A nanobody against a 6-phosphogluconate dehydrogenase domain

The surface we are looking at is made of largely hydrophobic strands, flanked by helices and loops. It belongs to our target, a 6-phosphogluconate dehydrogenase NADP-binding domain-containing protein from an unclassified Vulcanisaeta, possibly shown as just one domain. Every structure and effect here is computed, and none has been confirmed by experiment.

Here is the target: MKFCIVGLGRMGRGIAVNLLGRGHVVYGYDVNKSVYQSLTNLGLRALNDASECPTDVDYVILALPTGNEVIDVLKQLHTKSTILDTTTMGIEELNEVLNTVNREGLNYLTVRLEGGPKQAE

And here is the starting nanobody: QVQLVESGGGLVQAGGSLRLSCAASGYLGDVEFLGWFRQAPGKEREGVAAMFLRLGLPLYADSVKGRFTISRDKGKNTVYLQMDSLKPEDTATYYCAAATRDDSGTVYYQWGQGTQVTVSS

Predicted starting complex, target first:
């Protein structure tokens, strides 16, 4: 399968390593390019911008520090791929993210790992 | 529709272990993940761990990473949460959840009844 990961901090790097270890094709982007060195040795295909995520990936995975960064990335993505968001955010941030998702017509799923679960619409 | 039944909660001393089970029944074809959420009194419900069923990909909240392990029984629709090195702050009601995508791309959650985990100091 093919994946595009936006955000390569602790969570995103862990996901990238797992998927690469399973033989998947993984593209990745982070504003901090220093994270690329070890990941490209494992087969990561580093991107210069989140908008460079290939449109034929099976999933786009977001692992970002805040909901505001999620919103910024969502506005750059022009994809019909399912977006799996692992970003930790509060309920109010999630509502703003969901408004952006609806406005942009995106296929979005959050795991809501902190801040409590709410039904996404 | 999916039905979720949790079990395995209880009282344990700090540093101890528990294993939670979530048996899922019904139609699972549209289920993106099975996961664990928890809610302590006076706090919002928060995501703990998720297993993306098609990918076999585990995800963890930072607060439990390295201590908790989510797994799936091969040949069964059961997801487990092995909780090691338990701390009093892990005390909560633990809920199993299923994230389902309908044909329109709308995501909704289905919840189990919850199982209590109490960690004594």
């Amino acid at each position: 399968m093919k994946f595009c990961i936006v955000g390569l901090g602790r969570m995103g790097r862990g996901i990238a390593v797992n998927l690469l270890g399973r033989g998947h094709v993984v593209y990745g982007y982070d504003v901090n390019k220093s994270v690329y060195q070890s990941l490209t040795n494992l087969g990561l295909r580093a991107l210069n911008d989140a908008s460079e995520c290939p449109t034929d990936v099976d999933y786009v995975i977001l692992a970002l520090p805040t909901g505001n960064e999620v919103i910024d990335v969502l506005k750059q993505l022009h994809t019909k791929s399912t977006i799996l968001d692992t970003t930790t955010m509060g309920i109010e941030e999630l509502n703003e993210v969901l408004n952006t998702v609806n406005r942009e017509g995106l296929n979005y799923l959050t795991v809501r790992l902190e801040g409590g679960p709410k039904q996404a619409e | 529709q999916v039905q979720l039944v949790e079990s395995g909660g209880g009282l344990v001393q700090a540093g101890g272990s528990l294993r939670l089970s979530c048996a899922a029944s019904g139609y699972l074809g549209d289920v993106e993940f099975l996961g664990w959420f928890r809610q302590a009194p006076g706090k919002e419900r928060e995501g703990v761990a998720a297993m993306f069923l098609r990918l076999g990909l585990p995800l963890y909240a930072d607060s439990v990473k390295g201590r908790f392990t989510i797994s799936r029984d091969k040949g069964k629709n059961t997801v487990y949460l092995q909780m090691d090195s338990l701390k009093p702050e892990d005390t909560a009601t633990y809920y199993c959840a299923a994230a389902t995508r309908d044909d329109s791309g709308t995501v909704y959650y289905q919840w189990g009844q919850g199982t209590q985990v109490t960690v004594s100091s």

We number each chain sequentially, without an antibody scheme. Mutations are always in the binder, and each mutant is built on, and compared with, the best design so far.

1. We begin in CDR2 with G56W+P58M. The starting design has no reliable pose, so we cannot say what Gly56 and Pro58 touch. Predicted binding is unchanged. The mutant is equally hard to place, which tells us little about either position, and we keep the original.

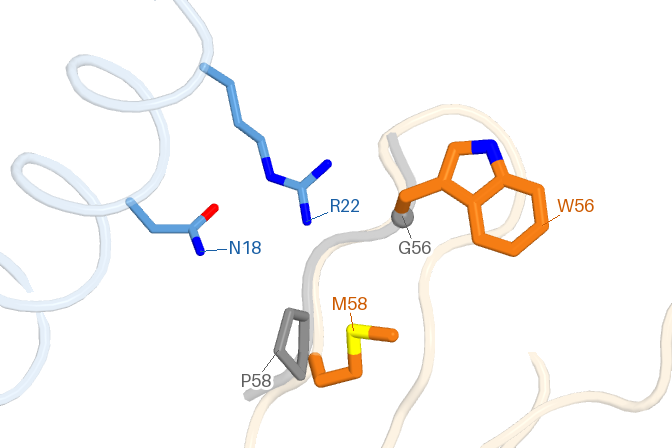
G56W+P58M near the target's Asn18 and Arg22, with old side chains in gray, new ones in orange and target residues in blue. These views use one predicted model apiece and draw its polar contacts as dashes; the discussion ignores those that don't recur across predictions.

2. Next is L57T, at a CDR2 leucine whose partners are likewise unknown. This mutant is predicted to bind worse. Threonine is shorter and more polar, so it may offer less hydrophobic surface, but with both poses uncertain that is only a guess. Leucine stays.

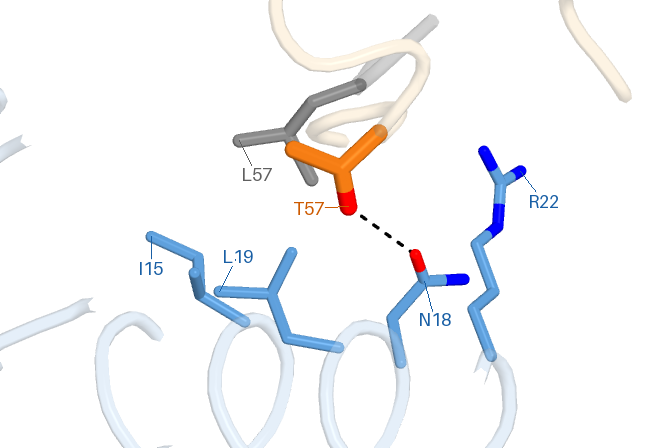
L57T with the target's Ile15, Asn18, Leu19 and Arg22.

3. Now we move to CDR3 for Y108W, where the binder's tyrosine also has no contacts we can trust. Predicted affinity increases sharply, and we carry the mutation forward. A confident pose appears, with Trp108 hydrogen-bonding to the backbone of the target's Arg112. The indole NH may help settle the loop, although one bond hardly explains so large an effect.

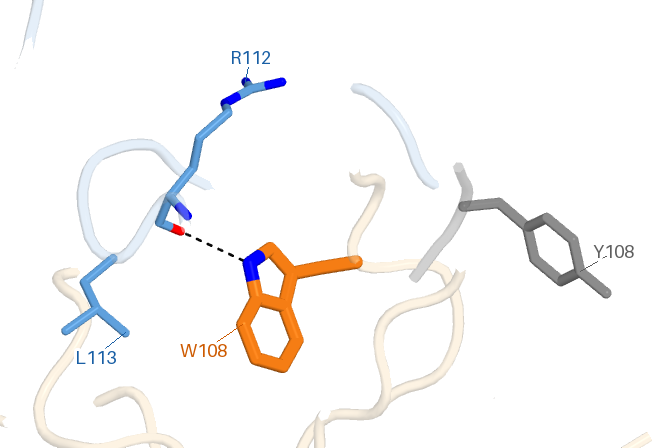
Y108W by the target's Arg112 and Leu113, with the old binder laid onto the new pose.

4. Consider L57M. In the current pose, Leu57 rests against Ile15 on a target helix. The mutation is predicted to be strongly deleterious, and we drop it. With methionine, the binder can no longer be placed reliably. Both residues are hydrophobic, so leucine's particular shape probably matters.

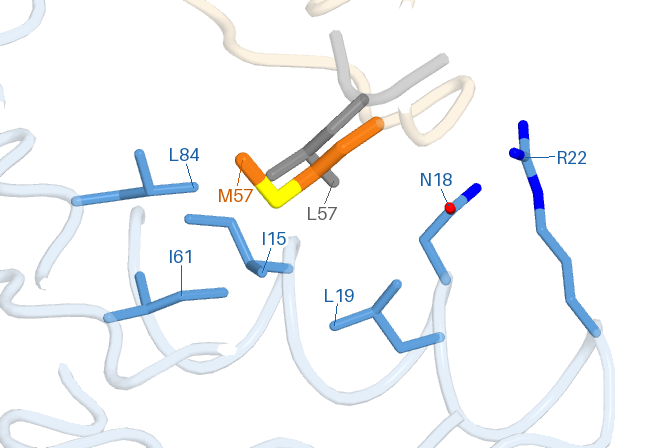
L57M among the target's Ile15, Leu19, Ile61 and Leu84.

5. G56L+P58L changes both neighbors of that leucine. The Gly56 backbone hydrogen-bonds to the target's Arg22, while Pro58 grazes Asn18 and Arg22. Predicted binding is greatly reduced, so neither mutation is kept. Leu56 preserves the bond, but Leu58 finds no lasting partner, and the pose shifts. A salt bridge forms between binder Glu44 and target Arg112, while binder Gly47 loses its backbone bond to target Leu113. Glycine and proline both shape loops, and we cannot separate their roles here.

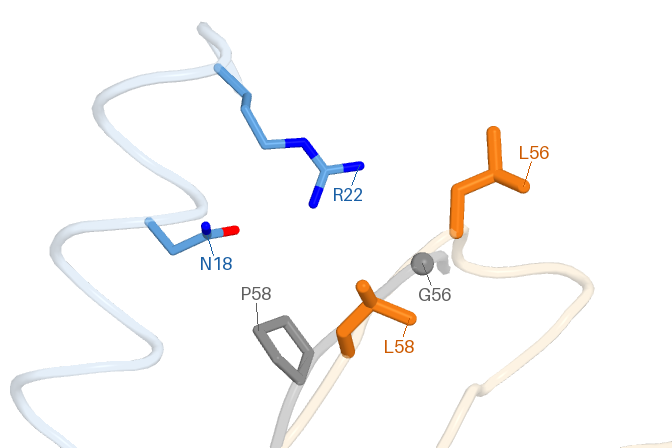
G56L+P58L beside the target's Asn18 and Arg22.

6. Still in CDR2, we have L55V. Leu55 lies against the target's Met1, Phe3 and Tyr59, and its backbone bonds to Arg22. The mutant is predicted to bind better and becomes the best design so far. Valine keeps all those partners, so perhaps the smaller side chain sits more comfortably; the contacts give no clear reason. Elsewhere, binder Asp62 gains a backbone bond to target Glu114, despite their like charges, and Trp108 loses its bond to the target's Arg112.

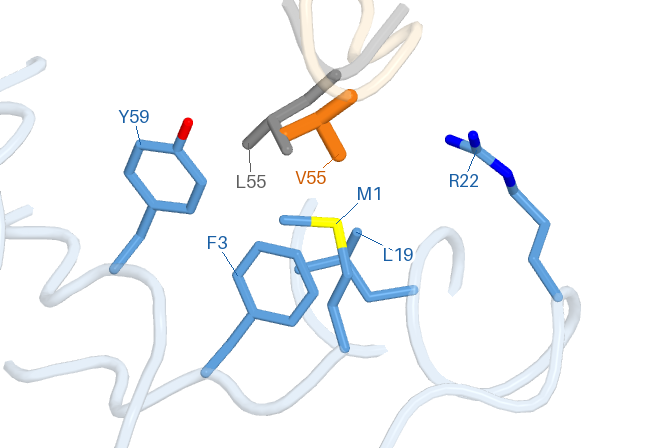
L55V with the target's Met1, Phe3, Arg22 and Tyr59.

7. S104A removes a hydroxyl from CDR3, where Ser104 only brushes the target's Leu98. The mutation is predicted to be neutral. Alanine makes the same faint contact, suggesting that the hydroxyl contributes little in this pose. We retain serine.

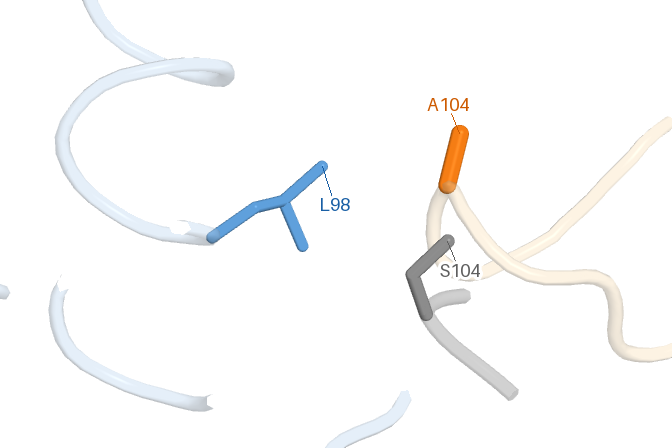
S104A near the target's Leu98.

8. With P58Q, we change a proline that is in light contact with the target's Asn18. Predicted affinity decreases steeply, and Pro58 stays. Glutamine makes no steady contact, the pose shifts, and binder Gly47 again loses its bond to target Leu113. The proline ring may hold CDR2 in shape. That fits the Leu58 mutant too, while the Met58 mutant had no dependable pose to lose.

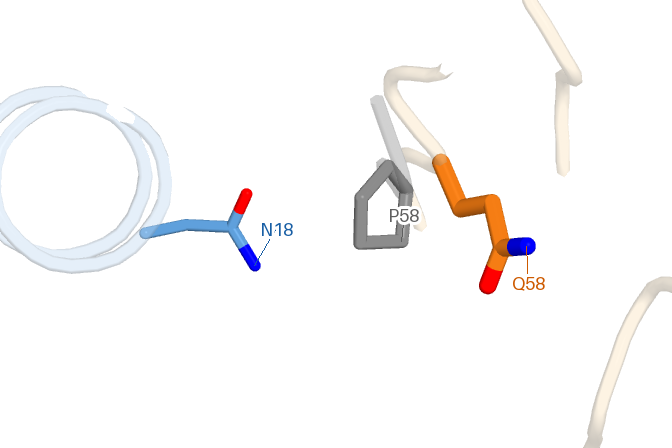
P58Q next to the target's Asn18.

9. G105Y puts an aromatic ring on a CDR3 glycine that scarcely reaches the target's Leu109. This is predicted to improve binding greatly, and we adopt it. Tyr105 packs against Leu98 on a target helix. Next door, binder Ser104 now bonds to the backbones of the target's Tyr108 and Thr110. A side chain at 105 plausibly covers hydrophobic surface and helps seat the loop along that strand.

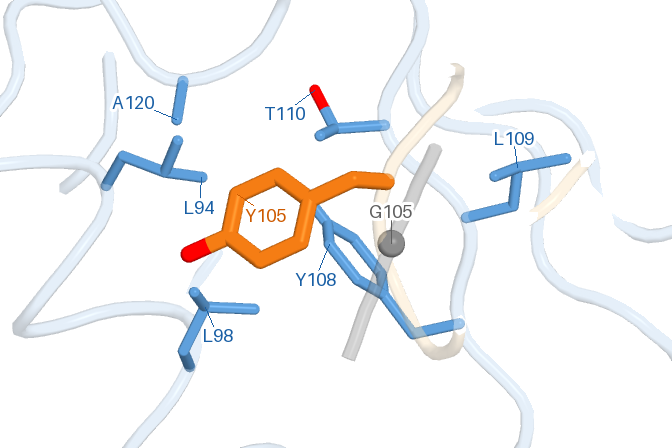
G105Y with the target's Leu94, Leu98, Tyr108, Leu109 and Thr110.

10. G56K+S104N involves two loops. Gly56 has its backbone bond to the target's Arg22, and Ser104 packs on the target's Tyr108 while making the bonds we just saw. Predicted binding is essentially unchanged, so we leave both mutations behind. Lys56 and Asn104 preserve those interactions, probably because much of the bonding uses the main chain. Asn104 adds packing on target Leu98, while binder Arg45 and Trp111 lose touch with target Pro117.

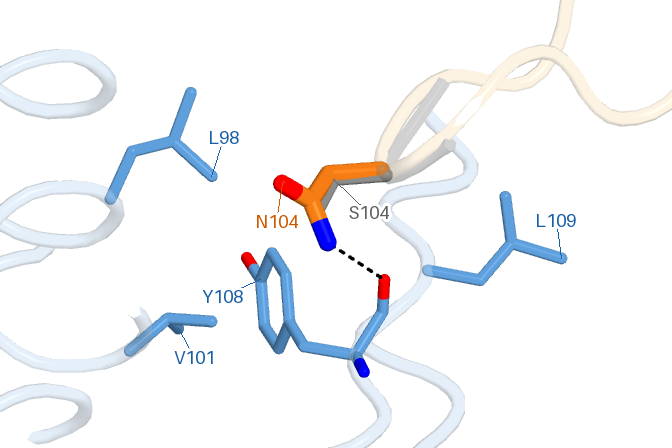
S104N with the target's Leu98, Val101, Tyr108 and Leu109.

11. Take L57I+W108D. Leu57 packs on the target's Ile15 and Leu19, while Trp108 only skims Arg112 and Pro117. Together the mutations are predicted to impair binding severely, and both are discarded. Ile57 trades the target's Ile15 for Phe3, and Asp108 has no stable contact, even with Arg112. Either the altered branching or the loss of the large ring could be responsible.

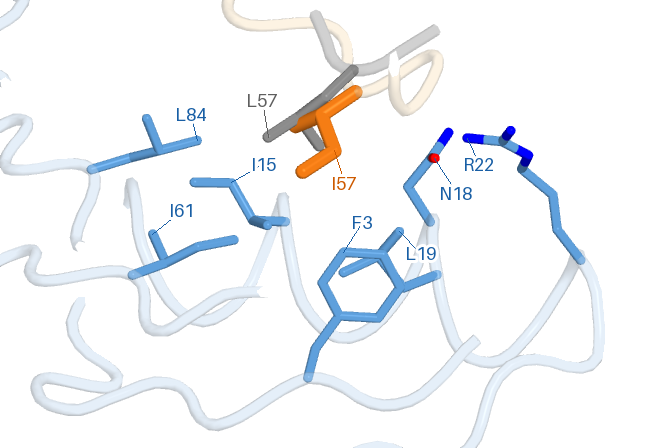
L57I among the target's Phe3, Ile15 and Leu19.

12. In T106Q, the CDR3 threonine being replaced bonds to the backbone of the target's Thr110 through both its main chain and its hydroxyl. The mutant is predicted to bind far worse, so threonine stays. Gln106 holds neither bond and finds no steady substitute. Glutamine is polar too, but its amide probably sits too far out to stand in for a short hydroxyl.

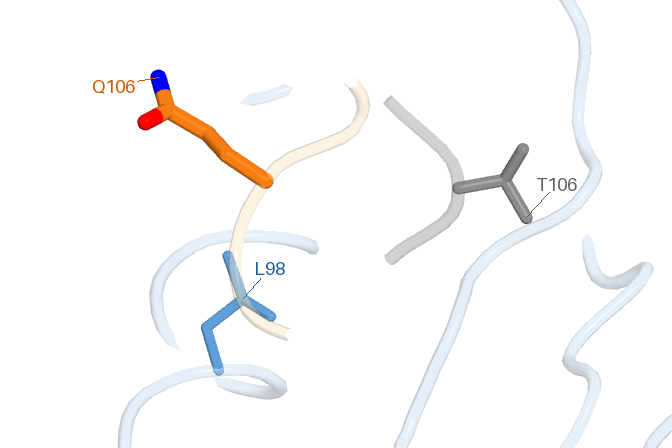
T106Q near the target's Leu98, with the old binder laid onto the new pose.

13. F52W+Y105K changes two aromatic residues. Phe52, in CDR2, packs on the target's Tyr59 and Leu84, and Tyr105 on its Leu98. Predicted affinity increases, and we carry both forward. Trp52 keeps its partners and also reaches Thr82, whereas Lys105 only lightly touches Leu94, Leu98, Leu109 and Thr110. Binder Glu32, Arg54 and Thr106 gain packing as well. The larger ring may cover the strands better, but we cannot credit either mutation alone. Evidently, position 105 need not be aromatic.

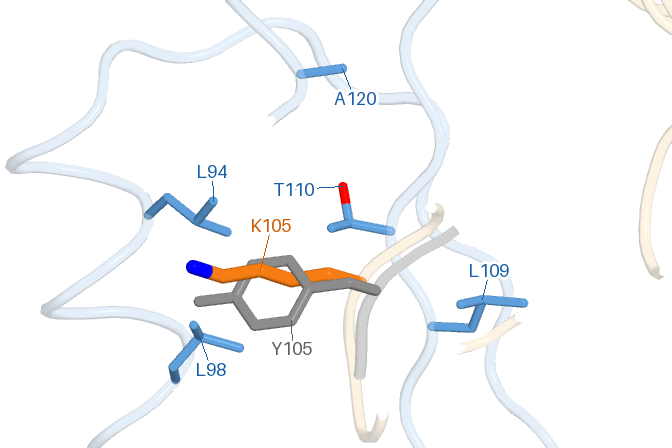
Y105K with the target's Leu94, Leu98, Leu109 and Thr110.

14. G56S returns us to the glycine whose backbone bonds to the target's Arg22. Here predicted binding is about the same, and we keep glycine. Serine maintains the bond, as leucine and lysine did, which suggests that this contact needs no particular side chain.

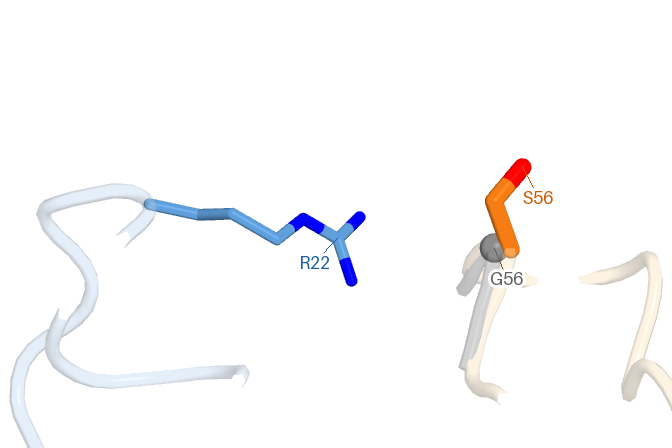
G56S beside the target's Arg22.

15. R101Y replaces a CDR3 arginine that hydrogen-bonds to the target's Asn107 and Tyr108 backbone and packs on Leu109. It is predicted to be highly deleterious, so we keep arginine. Tyr101 retains the packing but loses the hydrogen bonds. A rigid ring with one hydroxyl probably cannot match the reach and multiple donors of arginine.

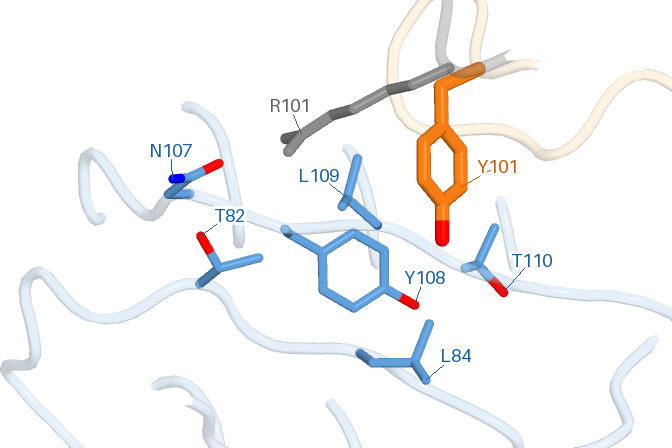
R101Y with the target's Asn107, Tyr108 and Leu109.

The best design overall is mutant 13, which differs from the start by F52W+L55V+G105K+Y108W. It has a confident pose and is predicted to bind far better than the starting nanobody.

Its sequence is: QVQLVESGGGLVQAGGSLRLSCAASGYLGDVEFLGWFRQAPGKEREGVAAMWLRVGLPLYADSVKGRFTISRDKGKNTVYLQMDSLKPEDTATYYCAAATRDDSKTVWYQWGQGTQVTVSS

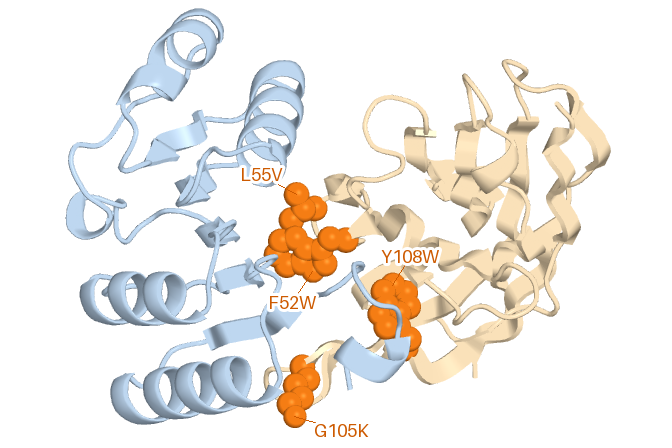
The final complex, with the target in pale blue, the binder in pale orange and side chains that differ from the start as orange spheres.

So what does this target want? The predictions favor hydrophobic cover from CDR2: an aromatic residue at 52 over the target's Tyr59 and Leu84, compact Val55 on Phe3 and Tyr59, and Leu57 on Ile15 and Leu19. Pro58 appears to support this arrangement, while the bonds to target Arg22 come from the binder's backbone.

From CDR3, they favor hydrogen bonds along the target strand around Asn107 to Thr110, using the long donor Arg101, a small polar residue at 104 and the short hydroxyl of Thr106. They also favor a side chain at 105 near target Leu98, and tryptophan at 108, although its final contacts do not explain why. Binder Phe33 adds packing on target Leu109 and Val111, and framework Gly47 bonds to target Leu113, but neither was varied.

Binder positions 56 and 104 seem to leave some freedom. What the predictions advise against is replacing Leu57 or Pro58, or giving up the hydrogen bonds of Arg101 and Thr106, even for a side chain that looks chemically similar.